# Reading a nanobody interface on an HPt domain

A phenylalanine stands out from one helix of the target, and the nanobody gathers aromatic side chains around it. The target is an HPt domain-containing protein from Bacteroidota, and the sequence here may be just one domain of it.

Target sequence: MMTETPNLNYIKEIAGGNEEFEQKFLSIILVEFPKEKMEYANFLADKDYLEAAKVVHKIKHKLGILSLTNAYKLAVRYEEELKYGNTQLQTAFDAVLGTVEEFIKDIHQ

Starting nanobody: QVQLQESGGGLVQPGGSLRLSCAASGFDIDEYVVGWVRQAPGEGREWVSAIFGYDGSTYYADSVKGRFTIARDNVKNTLYLLMDSLKSDDTAVYYCARVNLVREDSRGSFLYWGQGTQVTVSS

A model of the two together, with the target as the first chain:
Amino acid sequence: MMTETPNLNYIKEIAGGNEEFEQKFLSIILVEFPKEKMEYANFLADKDYLEAAKVVHKIKHKLGILSLTNAYKLAVRYEEELKYGNTQLQTAFDAVLGTVEEFIKDIHQ
Amino acid sequence: QVQLQESGGGLVQPGGSLRLSCAASGFDIDEYVVGWVRQAPGEGREWVSAIFGYDGSTYYADSVKGRFTIARDNVKNTLYLLMDSLKSDDTAVYYCARVNLVREDSRGSFLYWGQGTQVTVSS
Repeated sequence: MMTETPNLNYIKEIAGGNEEFEQKFLSIILVEFPKEKMEYANFLADKDYLEAAKVVHKIKHKLGILSLTNAYKLAVRYEEELKYGNTQLQTAFDAVLGTVEEFIKDIHQ
Repeated sequence: QVQLQESGGGLVQPGGSLRLSCAASGFDIDEYVVGWVRQAPGEGREWVSAIFGYDGSTYYADSVKGRFTIARDNVKNTLYLLMDSLKSDDTAVYYCARVNLVREDSRGSFLYWGQGTQVTVSS
């Protein structure tokens, strides 16, 4: 069974072997993702679905860069549904956030 | 339709300056990583400089730090590279490039880029 996991392969392709460029890209994700996860959770708890969708928009860009193509597609759908106040994809999206969070912890080790 | 159109290349003496421009259409440059990639004859492509979306932070290759400045104008949707103190080693085709948010199929896979503009530094 094949499932996607977060990885740096796409970032490495973009960087073309330039380690400093790669580390810059990664450092931006490491700083921004935790803040965006917190913002998303706060807006969702306040039922501010339009603002939550804006944060999902930012998060989905990071999913694509981390080679999570299926998670990116899920986030595109969730962003659009949040604009209607539809949260049916929340559990699936939160699981993706947990996966990225674990990956980030592994990098710091 | 995504398009990137580079301009401003040319022939210049060592120590000279050039300003490259890249007019973008079909996407907003403040939402993507955009920058300049150069390729000298017989060599691979290398990132020269990039500006990262949203936060606007910049990257410069060590070989150009202090000499090149990247800038963007979000109103004109245009990216610039100001090149000062040019050296013969800077001779290359310079491409404006945008990072794709997901890996695409055959369409340039991870980058979208324009036709390039030739910069030649020669005495």

Every structure and outcome below is computed: a prediction ranks each mutant, and nothing is measured in an assay. Residues are numbered sequentially along each chain, without an antibody numbering scheme. Each mutant is built on, and compared with, the best design so far, called the template.

That phenylalanine is target Phe21. At the start it lies against the binder's framework residue Trp47 and against Ala50, Phe52 and Tyr59 of CDR2, the second binding loop. In CDR1, Val33 meets target Phe25. CDR3 reaches from target Tyr10, Glu13 and Ile14 across to target His61 and Tyr72.

## CDR3 along target Tyr10 and Tyr72

The CDR3 mutant p.Val102Tyr scores level with the template, which is kept. Valine rests against target Tyr72. Tyrosine keeps that contact, extends to target Gly64 and Thr69, and forms a hydrogen bond from its backbone to target Tyr10. There seems to be room for a ring here, but touching more of the target brings no clear gain.

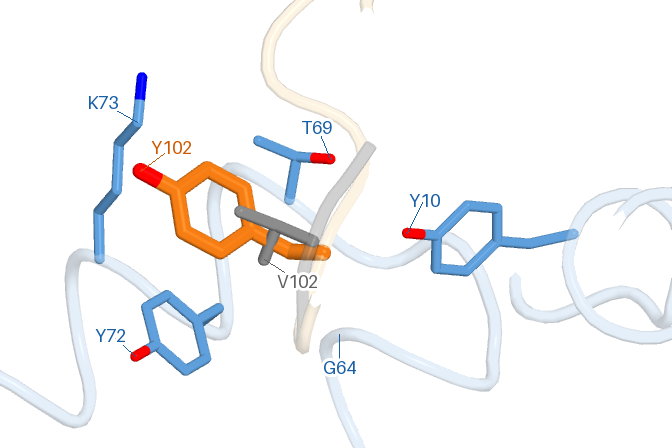
The mutation p.Val102Tyr, with the old side chain in gray, the new one in orange, and target Tyr10, Gly64, Thr69, Tyr72 and Lys73 in blue. The close-ups each come from a single predicted structure, whose polar contacts are dashed; the text goes by what most predictions agree on, which may be fewer bonds.

In the same loop, p.Asn100Ile outperforms the template in silico and replaces it. Both residues bond to target Tyr10 through the backbone, so the direct contact is unchanged. The differences lie nearby: binder Tyr32 now meets target His61, and binder Leu101 gains target Ile65 and Tyr72. Isoleucine branches close to the backbone, and it may favor a loop shape that seats these residues better.

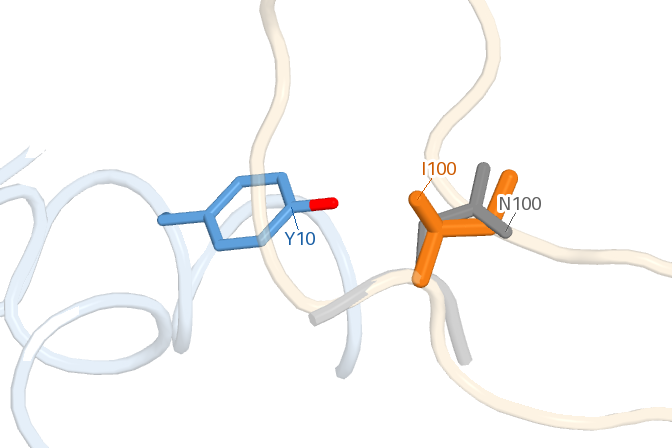
The mutation p.Asn100Ile beside target Tyr10.

Further along CDR3, p.Phe110Pro scores above the template and is carried forward. Phenylalanine covers target Tyr10, Glu13 and Ile14, whereas proline keeps Tyr10 and Ile14 and leaves the glutamate. Binder Tyr59 also picks up target Lys24. Proline's compact ring restricts the backbone, which may steady the loop while preserving its nonpolar contacts.

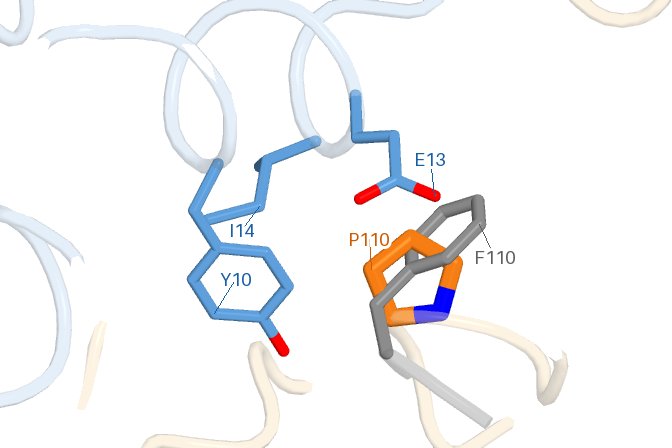
The mutation p.Phe110Pro with target Tyr10, Glu13 and Ile14.

With p.Val102Glu, the design underperforms in silico, so valine stays. In this template valine lies against target Thr69 and Tyr72, and glutamate retains only Tyr72. Since uncharged tyrosine is tolerated here, size is an unlikely cause. The lost contact and the cost of partly shielding a carboxylate from water are more plausible.

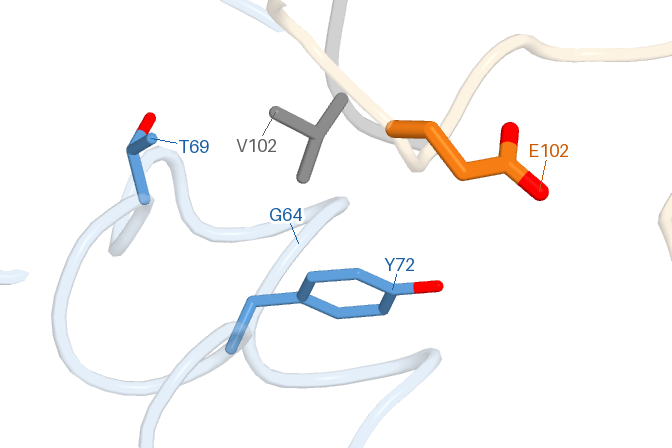
The mutation p.Val102Glu near target Gly64, Thr69 and Tyr72.

## CDR1 and the far end of CDR3

The CDR1 mutation p.Ile29Val leaves the ranking about where it was and is not adopted. Neither residue makes a lasting contact with the target, so trimming one carbon has little to act on at the interface.

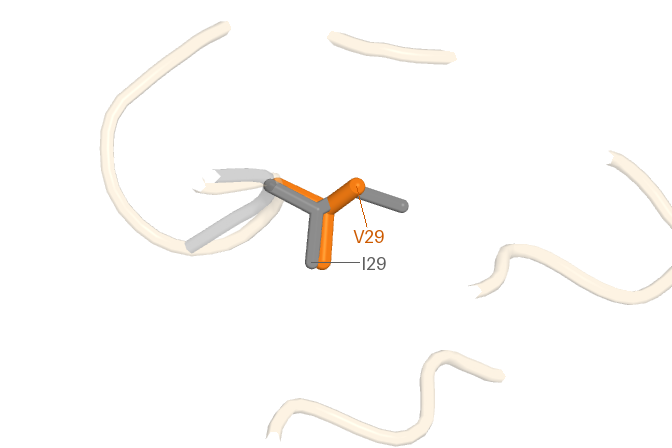
The mutation p.Ile29Val, with no target residue near enough to be drawn.

At the end of CDR3, p.Leu111Arg scores far below the template. Leucine only grazes target Ile14, while arginine forms a hydrogen bond to its backbone. Elsewhere, binder Leu101 gains a backbone-to-backbone bond with target Ile65 but loses target Tyr72, and binder Val102 meets target Gly64. Binder Glu31 and Tyr32 both let go of target His61. Accommodating the long, charged side chain may shift the loops, at a cost that the new bonds do not repay.

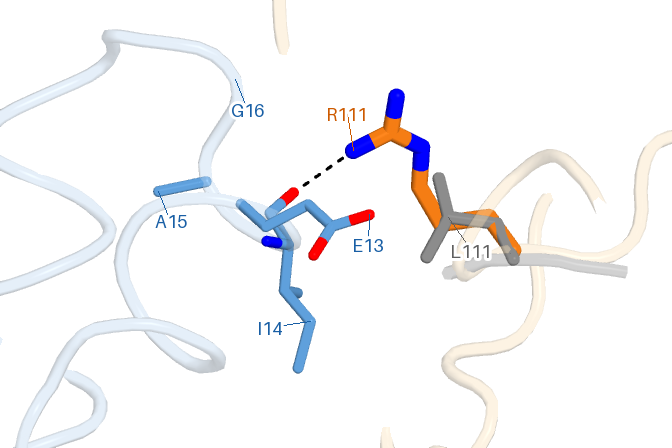
The mutation p.Leu111Arg alongside target Glu13, Ile14, Ala15 and Gly16.

Next door, p.Pro110Ile underperforms the template in silico. Isoleucine stays on target Tyr10 but trades target Ile14 for Glu13. Binder Arg103 also loses its contact with target Tyr10, and binder Tyr59 its contact with target Lys24. Both isoleucine and phenylalanine rank below proline, which suggests that compactness or backbone restraint matters more here than hydrophobic bulk.

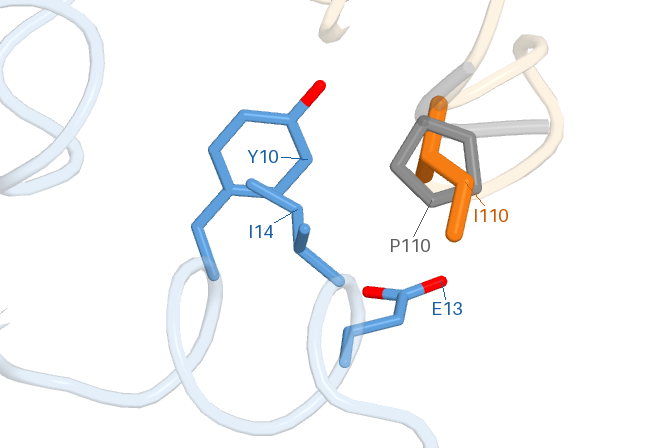
The mutation p.Pro110Ile with target Tyr10, Glu13 and Ile14.

## The loops around target His57 and His61

A mutant combining p.Ala50Val in CDR2 with p.Leu101Phe and p.Arg103Glu in CDR3 scores far below the template. Where alanine just brushes target Phe21, valine presses on both Phe21 and Phe25, and binder Phe52 loses target Phe21 and Lys24. Phenylalanine at 101 keeps leucine's contacts with target His61, Ile65 and Tyr72 and adds Gly64, while binder Tyr32 comes off His61.

At 103, arginine lies against target Tyr10 and forms a salt bridge with target Glu13, but glutamate finds no stable partner. Reversing a charge beside an acidic residue is a reasonable suspect, as is crowding near target Phe21. This mutant cannot separate the effects.

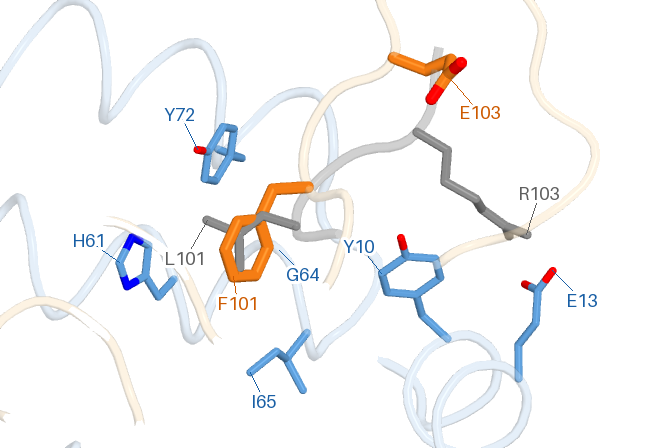
The mutations p.Leu101Phe and p.Arg103Glu among target Tyr10, Glu13, His61, Gly64, Ile65 and Tyr72.

In CDR1, p.Glu31Ser is on a par with the template, and glutamate is retained. Serine gives up the hydrogen bond to target His57 but keeps the one from its backbone to target His61. The glutamate's bond seems to be worth little, perhaps because holding a long, flexible side chain in place offsets the benefit.

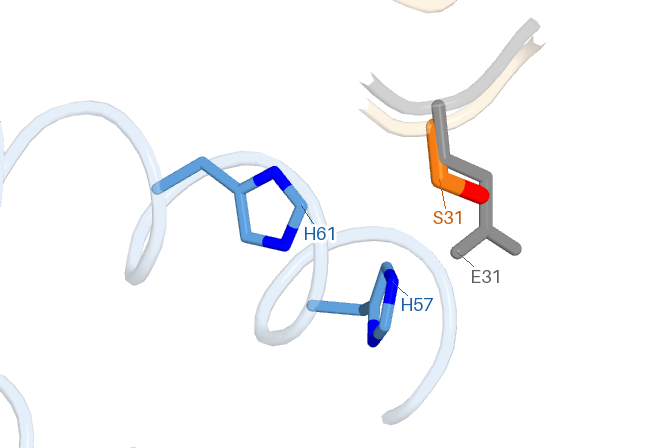
The mutation p.Glu31Ser beside target His57 and His61.

Together, p.Tyr32Leu, p.Leu101Ile and p.Arg103Met underperform in silico. Leucine at 32 still meets target His61, and isoleucine at 101 still meets target His61, Ile65 and Tyr72. Methionine preserves arginine's contact with target Tyr10 but, being uncharged, cannot form the salt bridge to target Glu13. That is the most visible loss, although the altered shapes at 32 and 101 may also contribute.

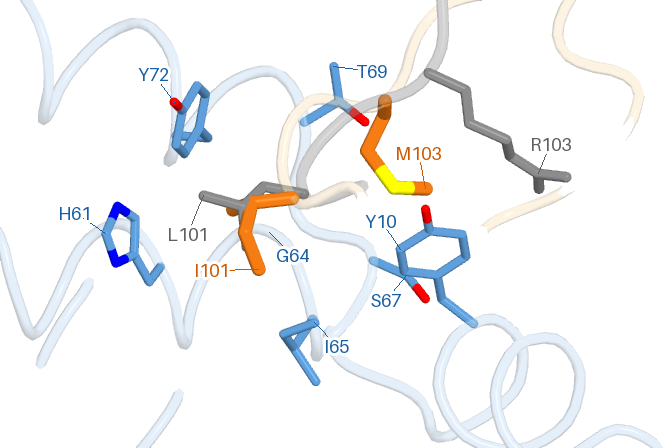
The mutations p.Leu101Ile and p.Arg103Met, with target residues including Tyr10, His61, Ile65 and Tyr72.

The combination of p.Ile29Val, p.Glu31Asp and p.Gly53Pro scores above the template, and all three mutations are carried forward. Binder Val29 still has no lasting target contact. Aspartate at 31 keeps the hydrogen bonds to target His57 and His61 and also nestles against His57. In CDR2, proline lightly touches target Glu32, where glycine has no regular partner. Since p.Ile29Val alone is neutral, a closer fit at 31 or a stiffer CDR2 is the likelier explanation, but neither is isolated.

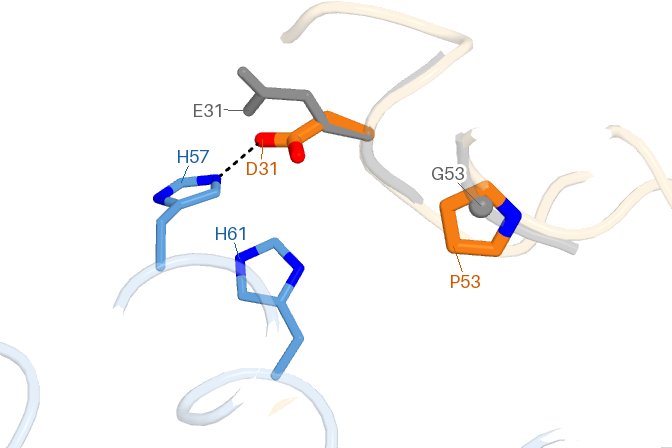
The mutations p.Glu31Asp and p.Gly53Pro, shown with target His57 and His61.

## The span from target Ile14 to the histidines

The mutant carrying p.Tyr54Ile, p.Val99Phe and p.Pro110Trp underperforms by a wide margin in silico. In the template, binder Tyr54 rests on target Lys58, binder Val99 on target Ile14, and binder Pro110 on target Tyr10 and Ile14. The mutant cannot be placed reliably on the target, so its contacts are unknown. Two large rings near Ile14 might overcrowd the site, but this is conjecture.

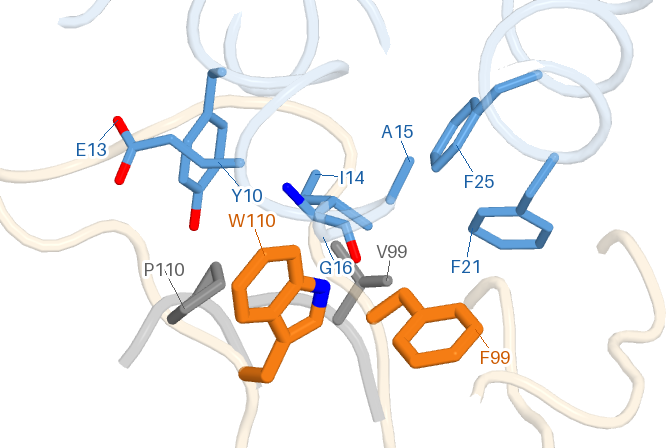
The mutations p.Pro110Trp and p.Val99Phe overlaid on the template's pose, with target residues including Tyr10, Ile14, Phe21 and Phe25.

In CDR3, p.Leu101Asp roughly ties with the template, so leucine remains. Leucine lies against target His61, Ile65 and Tyr72. Aspartate still touches His61 and Tyr72, forms hydrogen bonds to both, and pairs its backbone with that of Ile65. Binder Val102 gains target Gly64, and binder Pro110 gains target Glu13. Histidine and tyrosine offer polar groups as well as ring faces, which may explain why such different side chains serve about equally well.

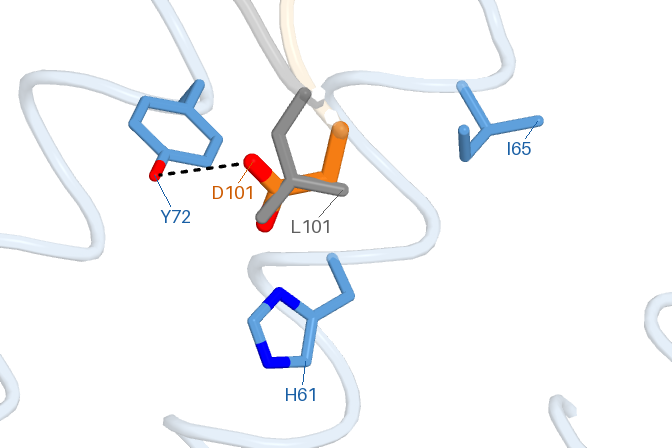
The mutation p.Leu101Asp with target His61, Ile65 and Tyr72.

Combining p.Val33Met, p.Ile100Tyr and p.Pro110Leu gives a mutant that scores far below the template. Methionine adds target Phe21 to valine's contact with target Phe25, and tyrosine keeps the backbone bond to target Tyr10. Leucine at 110 leaves target Tyr10 and Ile14 for Glu13. Binder Tyr54 gains a hydrogen bond to target His61, while binder Trp47 loses target Ala15. Harm from removing the proline would agree with p.Pro110Ile, but the other mutations may share the blame.

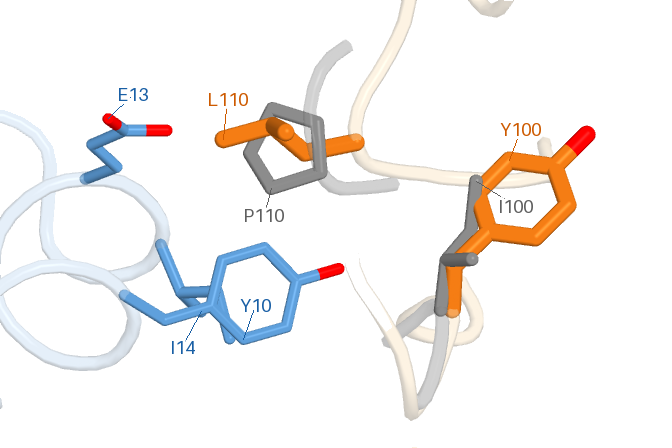
The mutations p.Pro110Leu and p.Ile100Tyr near target Tyr10, Glu13 and Ile14.

On its own, p.Leu111His underperforms in silico. Histidine sits more firmly on target Ile14 than leucine does, and it bonds to that residue's backbone. As with arginine, binder Leu101 gains a backbone bond to target Ile65 and loses target Tyr72, binder Val102 meets target Gly64, and binder residues 31 and 32 release target His61. The repeated pattern suggests that a polar side chain anchored here draws the binder away from more useful contacts.

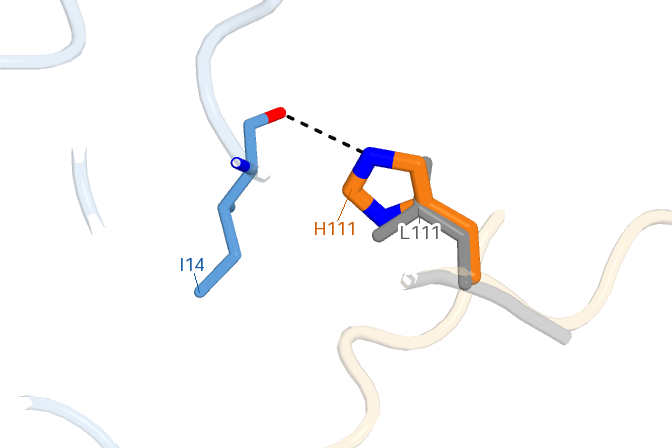
The mutation p.Leu111His beside target Ile14.

Back in CDR1, p.Asp31Asn scores below the template. Aspartate lies against target His57 and bonds to it, while its backbone bonds to target His61. Asparagine keeps only a faint touch on His61. The two side chains are nearly the same size, so the carboxylate probably helps to seat a residue of this length. Charge is not the whole story, since serine matches glutamate in an earlier template. Unlike asparagine, both of those preserve the backbone bond.

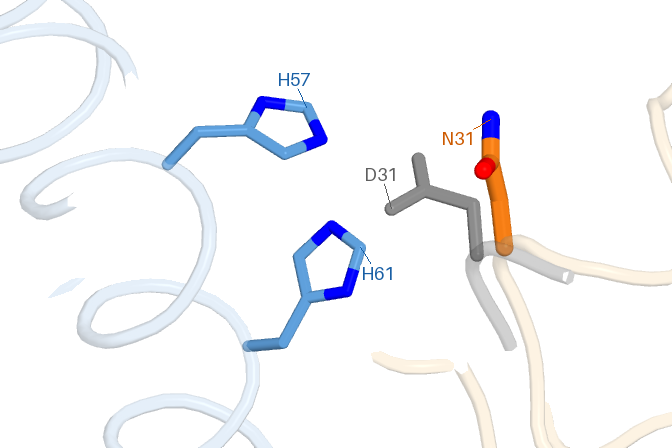
The mutation p.Asp31Asn with target His57 and His61.

With p.Asp31Glu, p.Val102Ile and p.Arg103Glu, the design underperforms heavily in silico. Glutamate at 31 keeps the hydrogen bonds but loses the close fit against target His57. Isoleucine at 102 moves from target Thr69 and Tyr72 to Tyr10 and Gly64, pairing its backbone with the glycine's. Glutamate at 103 abandons target Tyr10 and Glu13 for Tyr72 and Lys73, and binder Pro110 gains target Glu13. Repulsion from Glu13 may help to rearrange CDR3, although p.Arg103Glu is never tested alone.

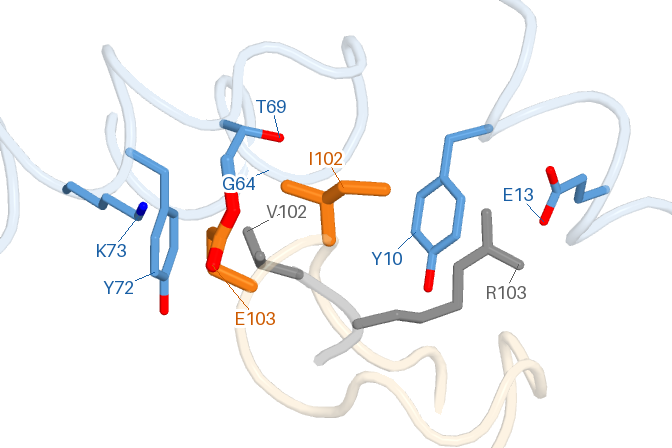
The mutations p.Val102Ile and p.Arg103Glu among target Tyr10, Glu13, Gly64, Thr69, Tyr72 and Lys73.

## The interface as a whole

The best design carries p.Ile29Val, p.Glu31Asp, p.Gly53Pro, p.Asn100Ile and p.Phe110Pro. It scores far above the starting nanobody, and its interface is predicted with confidence.

Final nanobody: QVQLQESGGGLVQPGGSLRLSCAASGFDVDDYVVGWVRQAPGEGREWVSAIFPYDGSTYYADSVKGRFTIARDNVKNTLYLLMDSLKSDDTAVYYCARVILVREDSRGSPLYWGQGTQVTVSS

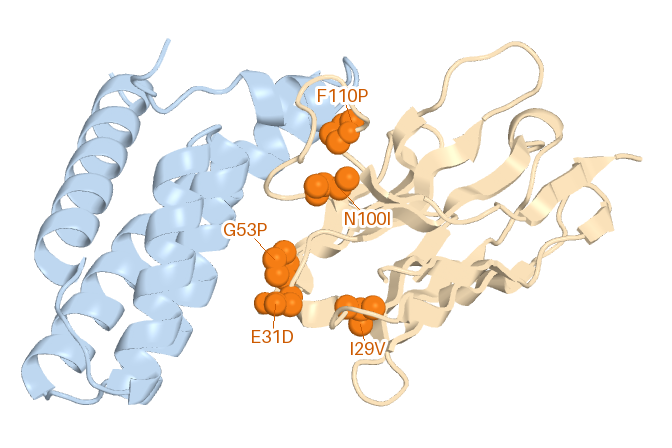
The whole final complex, with the target in pale blue, the binder in pale orange, and side chains that differ from the start as orange spheres.

The predictions favor a binder that covers target Phe21, Phe25 and Ile28 with nonpolar and aromatic side chains. Binder Val33, Trp47, Ala50, Phe52 and Tyr59 fill that role, although none is varied alone. Along target Tyr10, Glu13 and Ile14, the favored CDR3 has isoleucine at 100, proline at 110 and leucine at 111. It also keeps Val99 against the target's isoleucine and Arg103 paired with the target's glutamate, choices tested only in combined mutants.

At the target's histidines, the predictions favor a short, acidic aspartate at binder position 31 with its backbone bond intact, accompanied by proline at 53. Other positions are more permissive: 101 accepts leucine or aspartate, 102 valine or tyrosine, and 29 isoleucine or valine.

The same predictions argue against asparagine at 31, glutamate at 102, bulkier residues at 110, arginine or histidine at 111 and, less certainly, losing the positive charge at 103. Above all, they favor keeping the binder seated on both the Ile14 patch and the histidines of the target over adding a local hydrogen bond that disturbs that fit.